The binder covered a largely basic surface of the large ribosomal subunit protein uL22 from the Terrabacteria group, made up of an exposed strand near the N terminus, the helix beside it and a long extension of strands. Two helices of the 78-residue minibinder lay along this surface, and its short C-terminal strand paired with the exposed target strand. All structures and binding outcomes here were computed, and none was measured.

Target sequence: MANRVRAVARYIRISPYKARLVCNLVKGMRAEEALDVLRFTPKKAARYVAKLIRSAMANAENNYGLSPADLYVVDIRADDGPRYKRVRFAARGRVRPILKRTTHLTVVLEERVSE

Starting binder sequence: PNISEEEEKEIREIVDAELDEANEEIVEELLEEAEEEGLSEEEANKLLEERFDEAQMEILKKNFGQVDKEGFIVYSDQ

Folding the sequences together gives this model.
């Protein structure tokens, strides 16, 4: 059976829609290639996705002895997190309620031996 | 670390209450600060957002226990 490592980043302060665009960019890639692509992707979500992939790679190597070079992003998704109530100052000294969205990111890395 | 769905729900309720309290304090402090320093609406809202973000990160860190050096929560399993 192929070895898989899952990592989750929760409560990320980005919109799920914008996060999904970045997730779709790297889905299916070799993990090291995905990191290279994300390094040059000028999106806020790219930093969070790259960090999550690095965390999963480190876990795979440290806990299961898997080679980072053999890991592939077999699944990556952005799910809706809770919305947090905040406020903004508005005209005439008013305080207006707003909602800020969060995102839960999930990545699954799978070992594939390339020969 | 892994927590149960029930534990997570309880922690989220605590987080929501702490955020409400912190948000009220931040608004009061920033209204006073904006008046003293003559901040524009745009400047005050930028500071407000920054302080809300900082408070949210600290409250999440305090209540979920495990936060990496960039201040968000990461779980990993196989």
């Amino acid at each position: 059976m192929a070895n898989r490592v899952r990592a989750v980043a929760r409560y990320i302060r980005i919109s799920p829609y914008k996060a999904r665009l970045v997730c779709n960019l790297v889905k299916g890639m070799r993990a090291e290639e995905a990191l290279d692509v994300l390094r040059f992707t000028p999106k806020k979500a790219a930093r969070y996705v790259a960090k999550l992939i690095r965390s999963a790679m480190a876990n795979a190597e440290n806990n299961y002895g898997l080679s980072p070079a053999d890991l592939y992003v077999v699944d990556i998704r952005a799910d809706d997190g809770p919305r947090y109530k905040r406020v903004r100052f508005a005209a005439r000294g008013r305080v207006r309620p707003i909602l800020k969205r969060t995102t839960h990111l999930t990545v699954v890395l799978e070992e594939r031996v390339s020969e | 670390p892994n927590i149960s769905e029930e534990e997570e729900k309880e922690i989220r309720e605590i987080v929501d209450a702490e955020l409400d309290e912190a948000n009220e304090e931040i608004v009061e402090e920033l209204l006073e600060e904006a008046e003293e320093e003559g901040l524009s609406e745009e400047e005050a809202n930028k500071l407000l957002e920054e302080r809300f973000d900082e408070a949210q990160m600290e409250i999440l860190k305090k209540n979920f226990g495990q936060v990496d050096k960039e201040g968000f929560i990461v779980y990993s399993d196989q």

Each trial mutated the template, meaning the best binder so far.

Trial 1, F to N at position 72 with D to E at position 77: a worse predicted binder. Loop residue F72 had rested against target A9, I12, Y48 and K51, while strand residue D77 formed a salt bridge with target R6. The mutant could not be placed reliably. Loss of the aromatic anchor was a plausible cause, though neither mutation was tested alone.

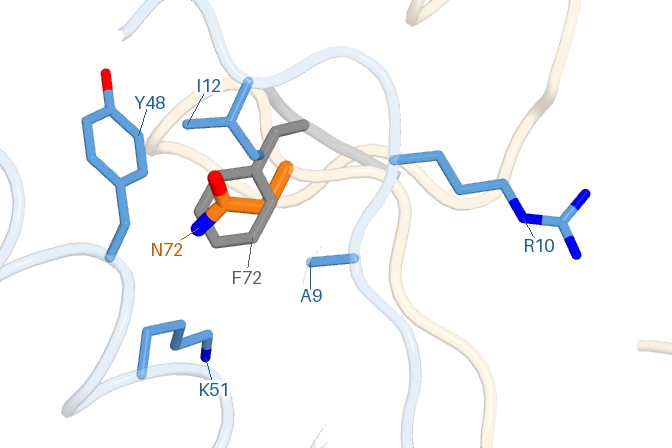
F to N at position 72 beside target I12, Y48 and K51, with the old side chain gray, the new one orange and target residues blue. Here and below, any dashes link polar atoms that lie close in one sampled model; only those that persist from model to model count as bonds in the text.

In trial 2, as a result of L to I at position 19 and E to D at position 49, predicted affinity fell. L19 in the first helix had contacted target Y84, and E49 in the second had paired with target K100. No dependable pose emerged to explain the decline.

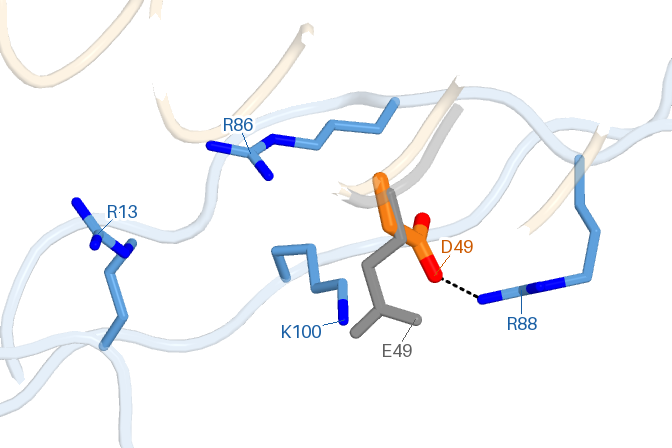
E to D at position 49 near target R13, R86, R88 and K100.

With E to D at position 70 and D to I at position 77 in trial 3, the template was predicted to be far outperformed. In the loop, D70 kept the salt bridges to target R47 and K51. I77 gave up its salt bridge to target R6 but retained the backbone hydrogen bond and packed against target R6 and V8. A β-branched hydrophobic residue probably suited the paired strand, although the mutations were not separated and the whole pose shifted. Both were carried forward.

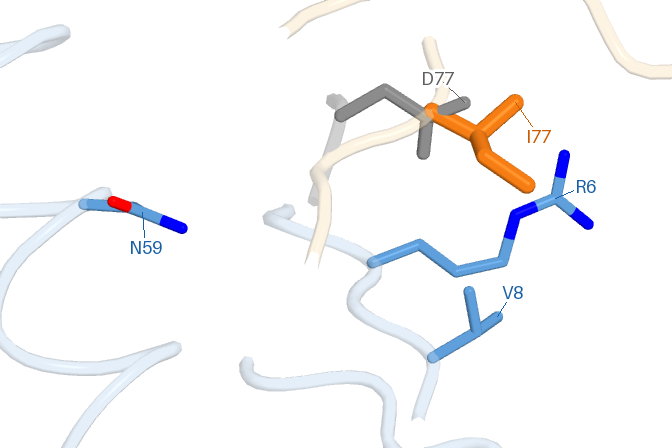
D to I at position 77 beside target R6, V8 and N59.

When trial 4 introduced D to F at position 16 and V to M at position 74, predicted binding declined sharply. In the first helix, F16 stayed against target P82 but lost the hydrogen bond to target Y11. M74 reached from the strand to target A9, K51 and L52 as well as S55. The lost bond or crowding by methionine may have outweighed the wider contact.

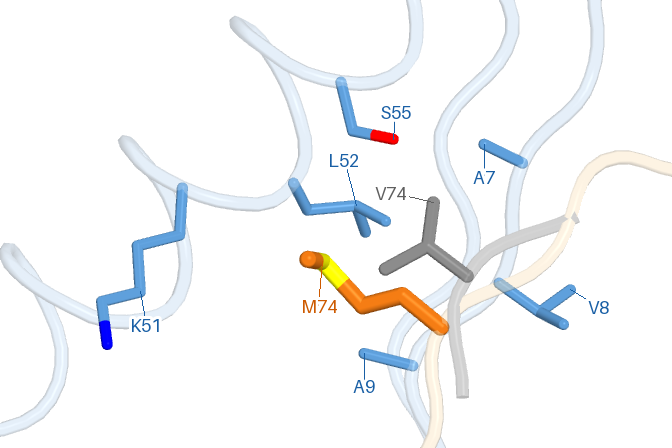
V to M at position 74 among target A9, K51, L52 and S55.

Trial 5, N to W at position 23: a far worse binder in the prediction. N23, in the first helix, had lain against target Y84 and K85 and hydrogen-bonded to the K85 backbone. Tryptophan touched target R83 and Y84 without that bond, and binder E49 lost its hold on Y84. The site appeared to need a small polar side chain.

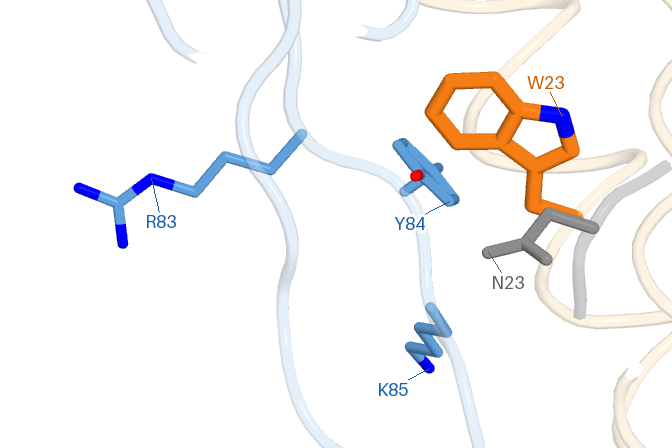
N to W at position 23 beside target R83, Y84 and K85.

As a result of E to Q at position 18 and E to K at position 37 in trial 6, modelled affinity was essentially neither gained nor lost. Neither first-helix position engaged the target steadily before or after, which probably explained the tolerance. The template was retained.

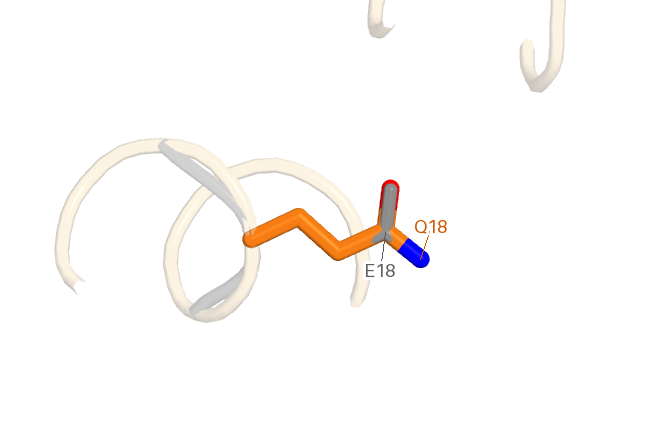
E to Q at position 18, with no target residue near enough to draw.

With N to W at position 23 and Q to F at position 56 in trial 7, the template remained by far the better predicted binder. W23 again lacked the bond to the target K85 backbone. F56, in the second helix, replaced hydrogen bonds to target R13 and the Y11 backbone with packing, which did not rescue the tryptophan mutant.

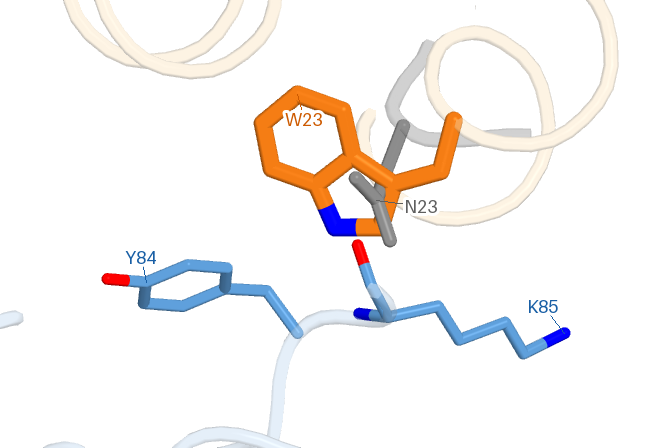
N to W at position 23 against target Y84 and K85.

When trial 8 brought V to W at position 15 and V to L at position 27 into the first helix, computed binding dropped steeply. Position 15 switched from target Y11 to R10, L27 settled against target K85, and binder N23 lost its bond to the K85 backbone. The added bulk may have displaced the helix.

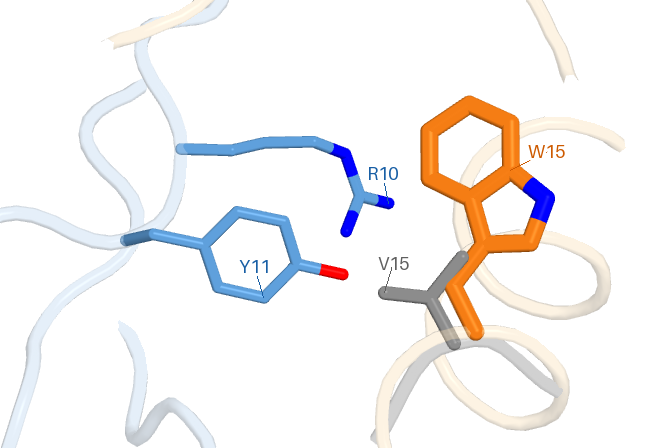
V to W at position 15 near target R10 and Y11, with the old binder laid onto the new pose.

Trial 9, L to R at position 60: a much weaker predicted binder. The second-helix arginine preserved leucine's contact with target Y11 and added a hydrogen bond to the target R10 backbone, so these contacts did not explain the loss. Positive charge near a basic surface may have been unfavorable.

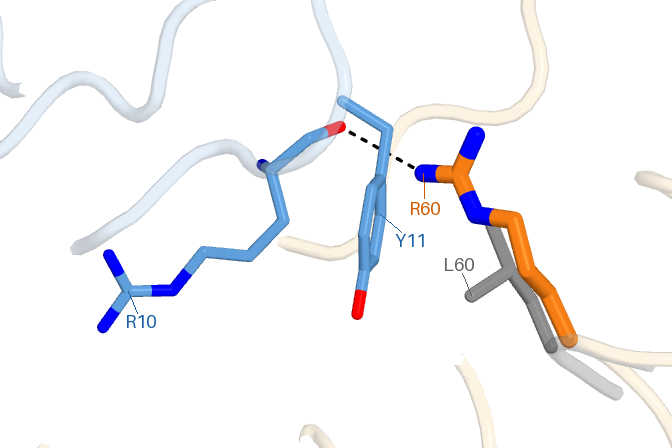
L to R at position 60 beside target R10 and Y11.

As a result of R to W at position 12 and K to Q at position 61 in trial 10, much predicted affinity was lost. In the first helix, W12 removed a like charge near target R10 and still touched target Y11, but the backbone hydrogen bond to Y11 disappeared, as did packing by binder D16 and N23. Position 61 made no steady contact either way, leaving tryptophan the likelier cause.

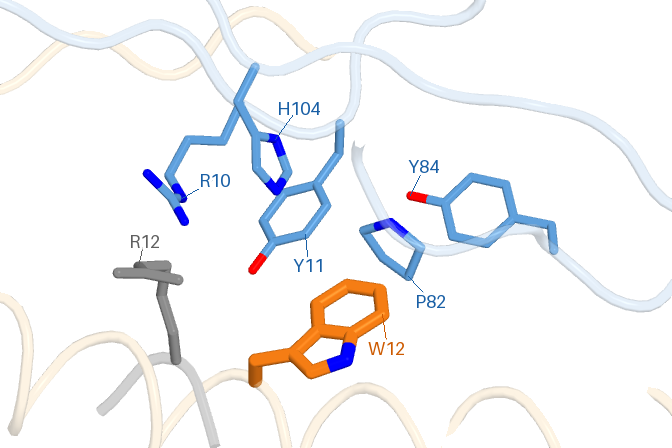
R to W at position 12 near target R10, Y11 and H104.

With F to Y at position 64 in trial 11, the template was roughly matched in predicted binding and was kept. This second-helix ring only grazed target Y11 before, and R10 and Y11 afterward, so the hydroxyl apparently had little to add.

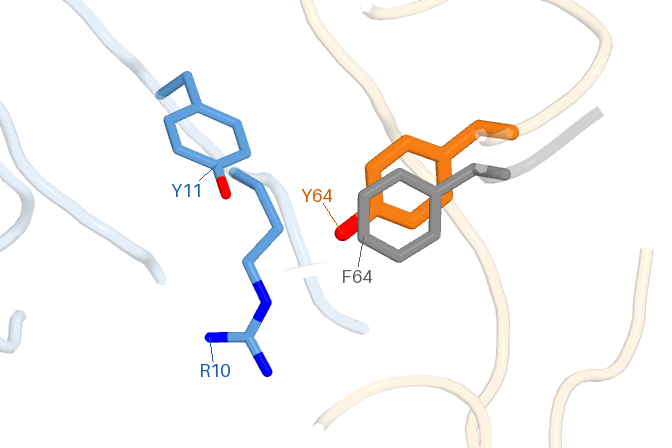
F to Y at position 64 near target R10 and Y11.

When trial 12 introduced N to Q at position 45 and Q to A at position 56 into the second helix, modelled binding declined greatly. Q45 kept the hydrogen bond to the target V87 backbone and bonded to target R86, whereas alanine forfeited the bonds to target Y11 and R13. Binder E41 and E49 also lost polar contacts, suggesting wider disruption along the helix.

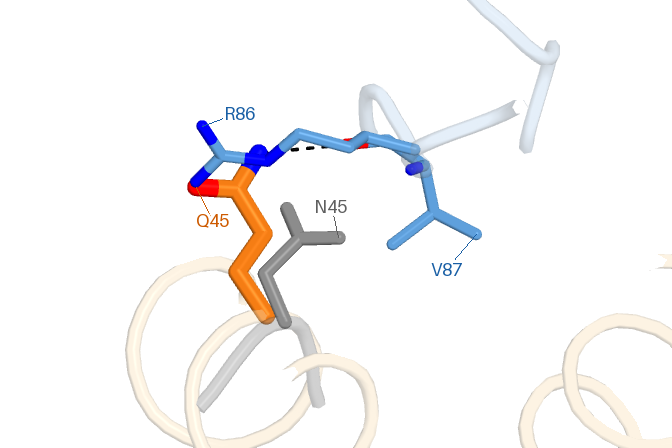
N to Q at position 45 beside target R86 and V87.

Trial 13, L to F at position 39: no appreciable change in predicted binding. Either side chain at this loop position merely brushed target F89, and the mutation was not kept.

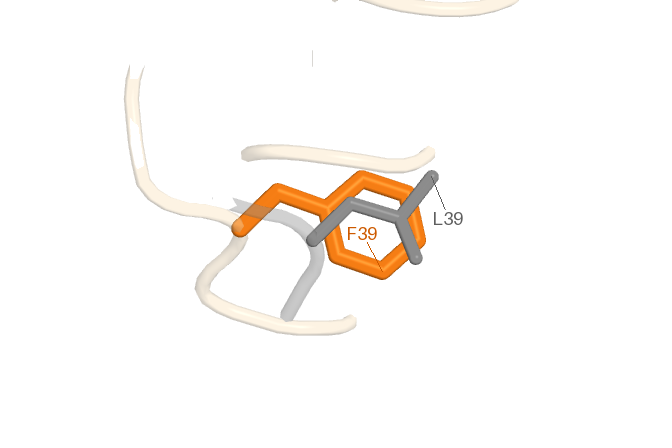
L to F at position 39, with no target residue near enough to draw.

As a result of I to V at position 73 in trial 14, predicted affinity was gained. Valine maintained the strand's backbone hydrogen bond with target R10 and also packed against that residue, while binder E5 gained contact with target R6. The smaller, still β-branched side chain may have seated more closely. This mutant became the template.

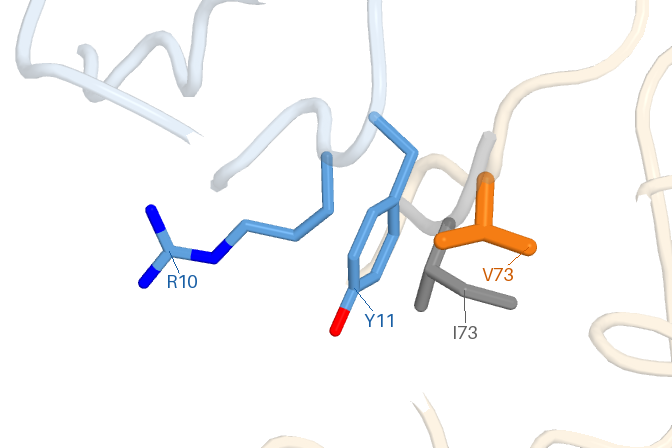
I to V at position 73 beside target R10 and Y11.

With V to I at position 15 and F to I at position 52 in trial 15, the template stayed the better predicted binder. I15 still contacted target Y11. In the second helix, I52 retained target Y84 but lost the packing and backbone hydrogen bond with target R13, which binder Q56 also released. A looser hold on R13 was a plausible cause.

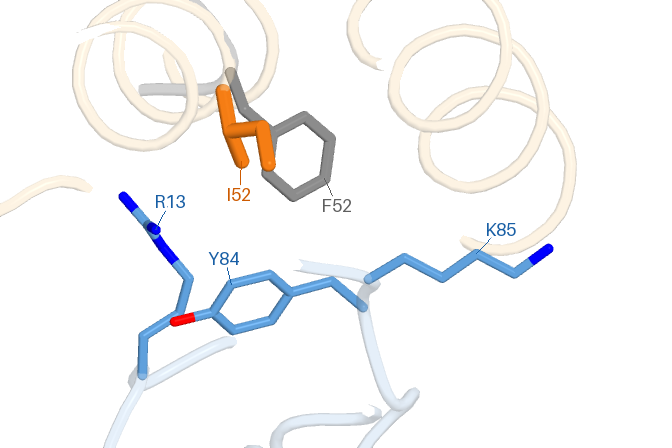
F to I at position 52 near target R13, Y84 and K85.

When trial 16 introduced E to D at position 49 and S to A at position 76, predicted binding held about steady, and the template was retained. D49 kept the salt bridge to target R86 but no longer reached target R13 or Y84, and A76 lost the strand's hydrogen bond to target N59. Those contacts seemed dispensable here. This cast suspicion on position 19 in trial 2, although that template had a different pose.

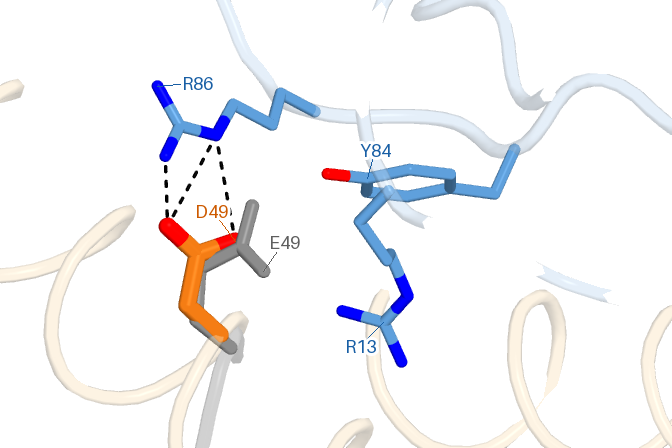
E to D at position 49 near target R13, Y84 and R86.

The best design was that of trial 14, combining E to D at position 70, I to V at position 73 and D to I at position 77. It had a confidently modelled interface and was predicted to bind far better than the starting binder.

Final binder sequence: PNISEEEEKEIREIVDAELDEANEEIVEELLEEAEEEGLSEEEANKLLEERFDEAQMEILKKNFGQVDKDGFVVYSIQ

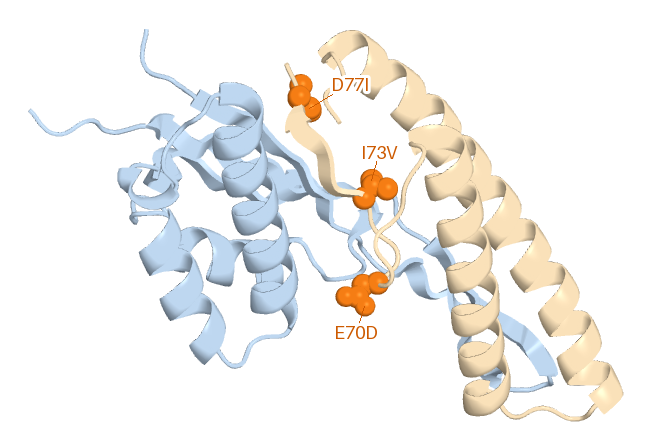
The final complex, with the target pale blue, the binder pale orange and side chains that differ from the start as orange spheres.

Overall, the predictions favored a binder strand paired with target R6, V8 and R10 through I77, Y75 and V73, with β-branched hydrophobic residues at 73 and 77. Before it lay acidic D70, facing target R47 and K51, and aromatic F72 against target I12 and Y48. Along the helices they favored a small hydrogen-bonding residue at 23 and leucine over arginine at 60. Less certainly, because the mutations came in pairs, they favored keeping polar D16, N45 and Q56 and aromatic F52. They disfavored bulky aromatics on the contacting face of the first helix and the exchange of hydrogen bonds for extra packing, while mutations at peripheral positions 18, 37, 39 and 64 made little difference.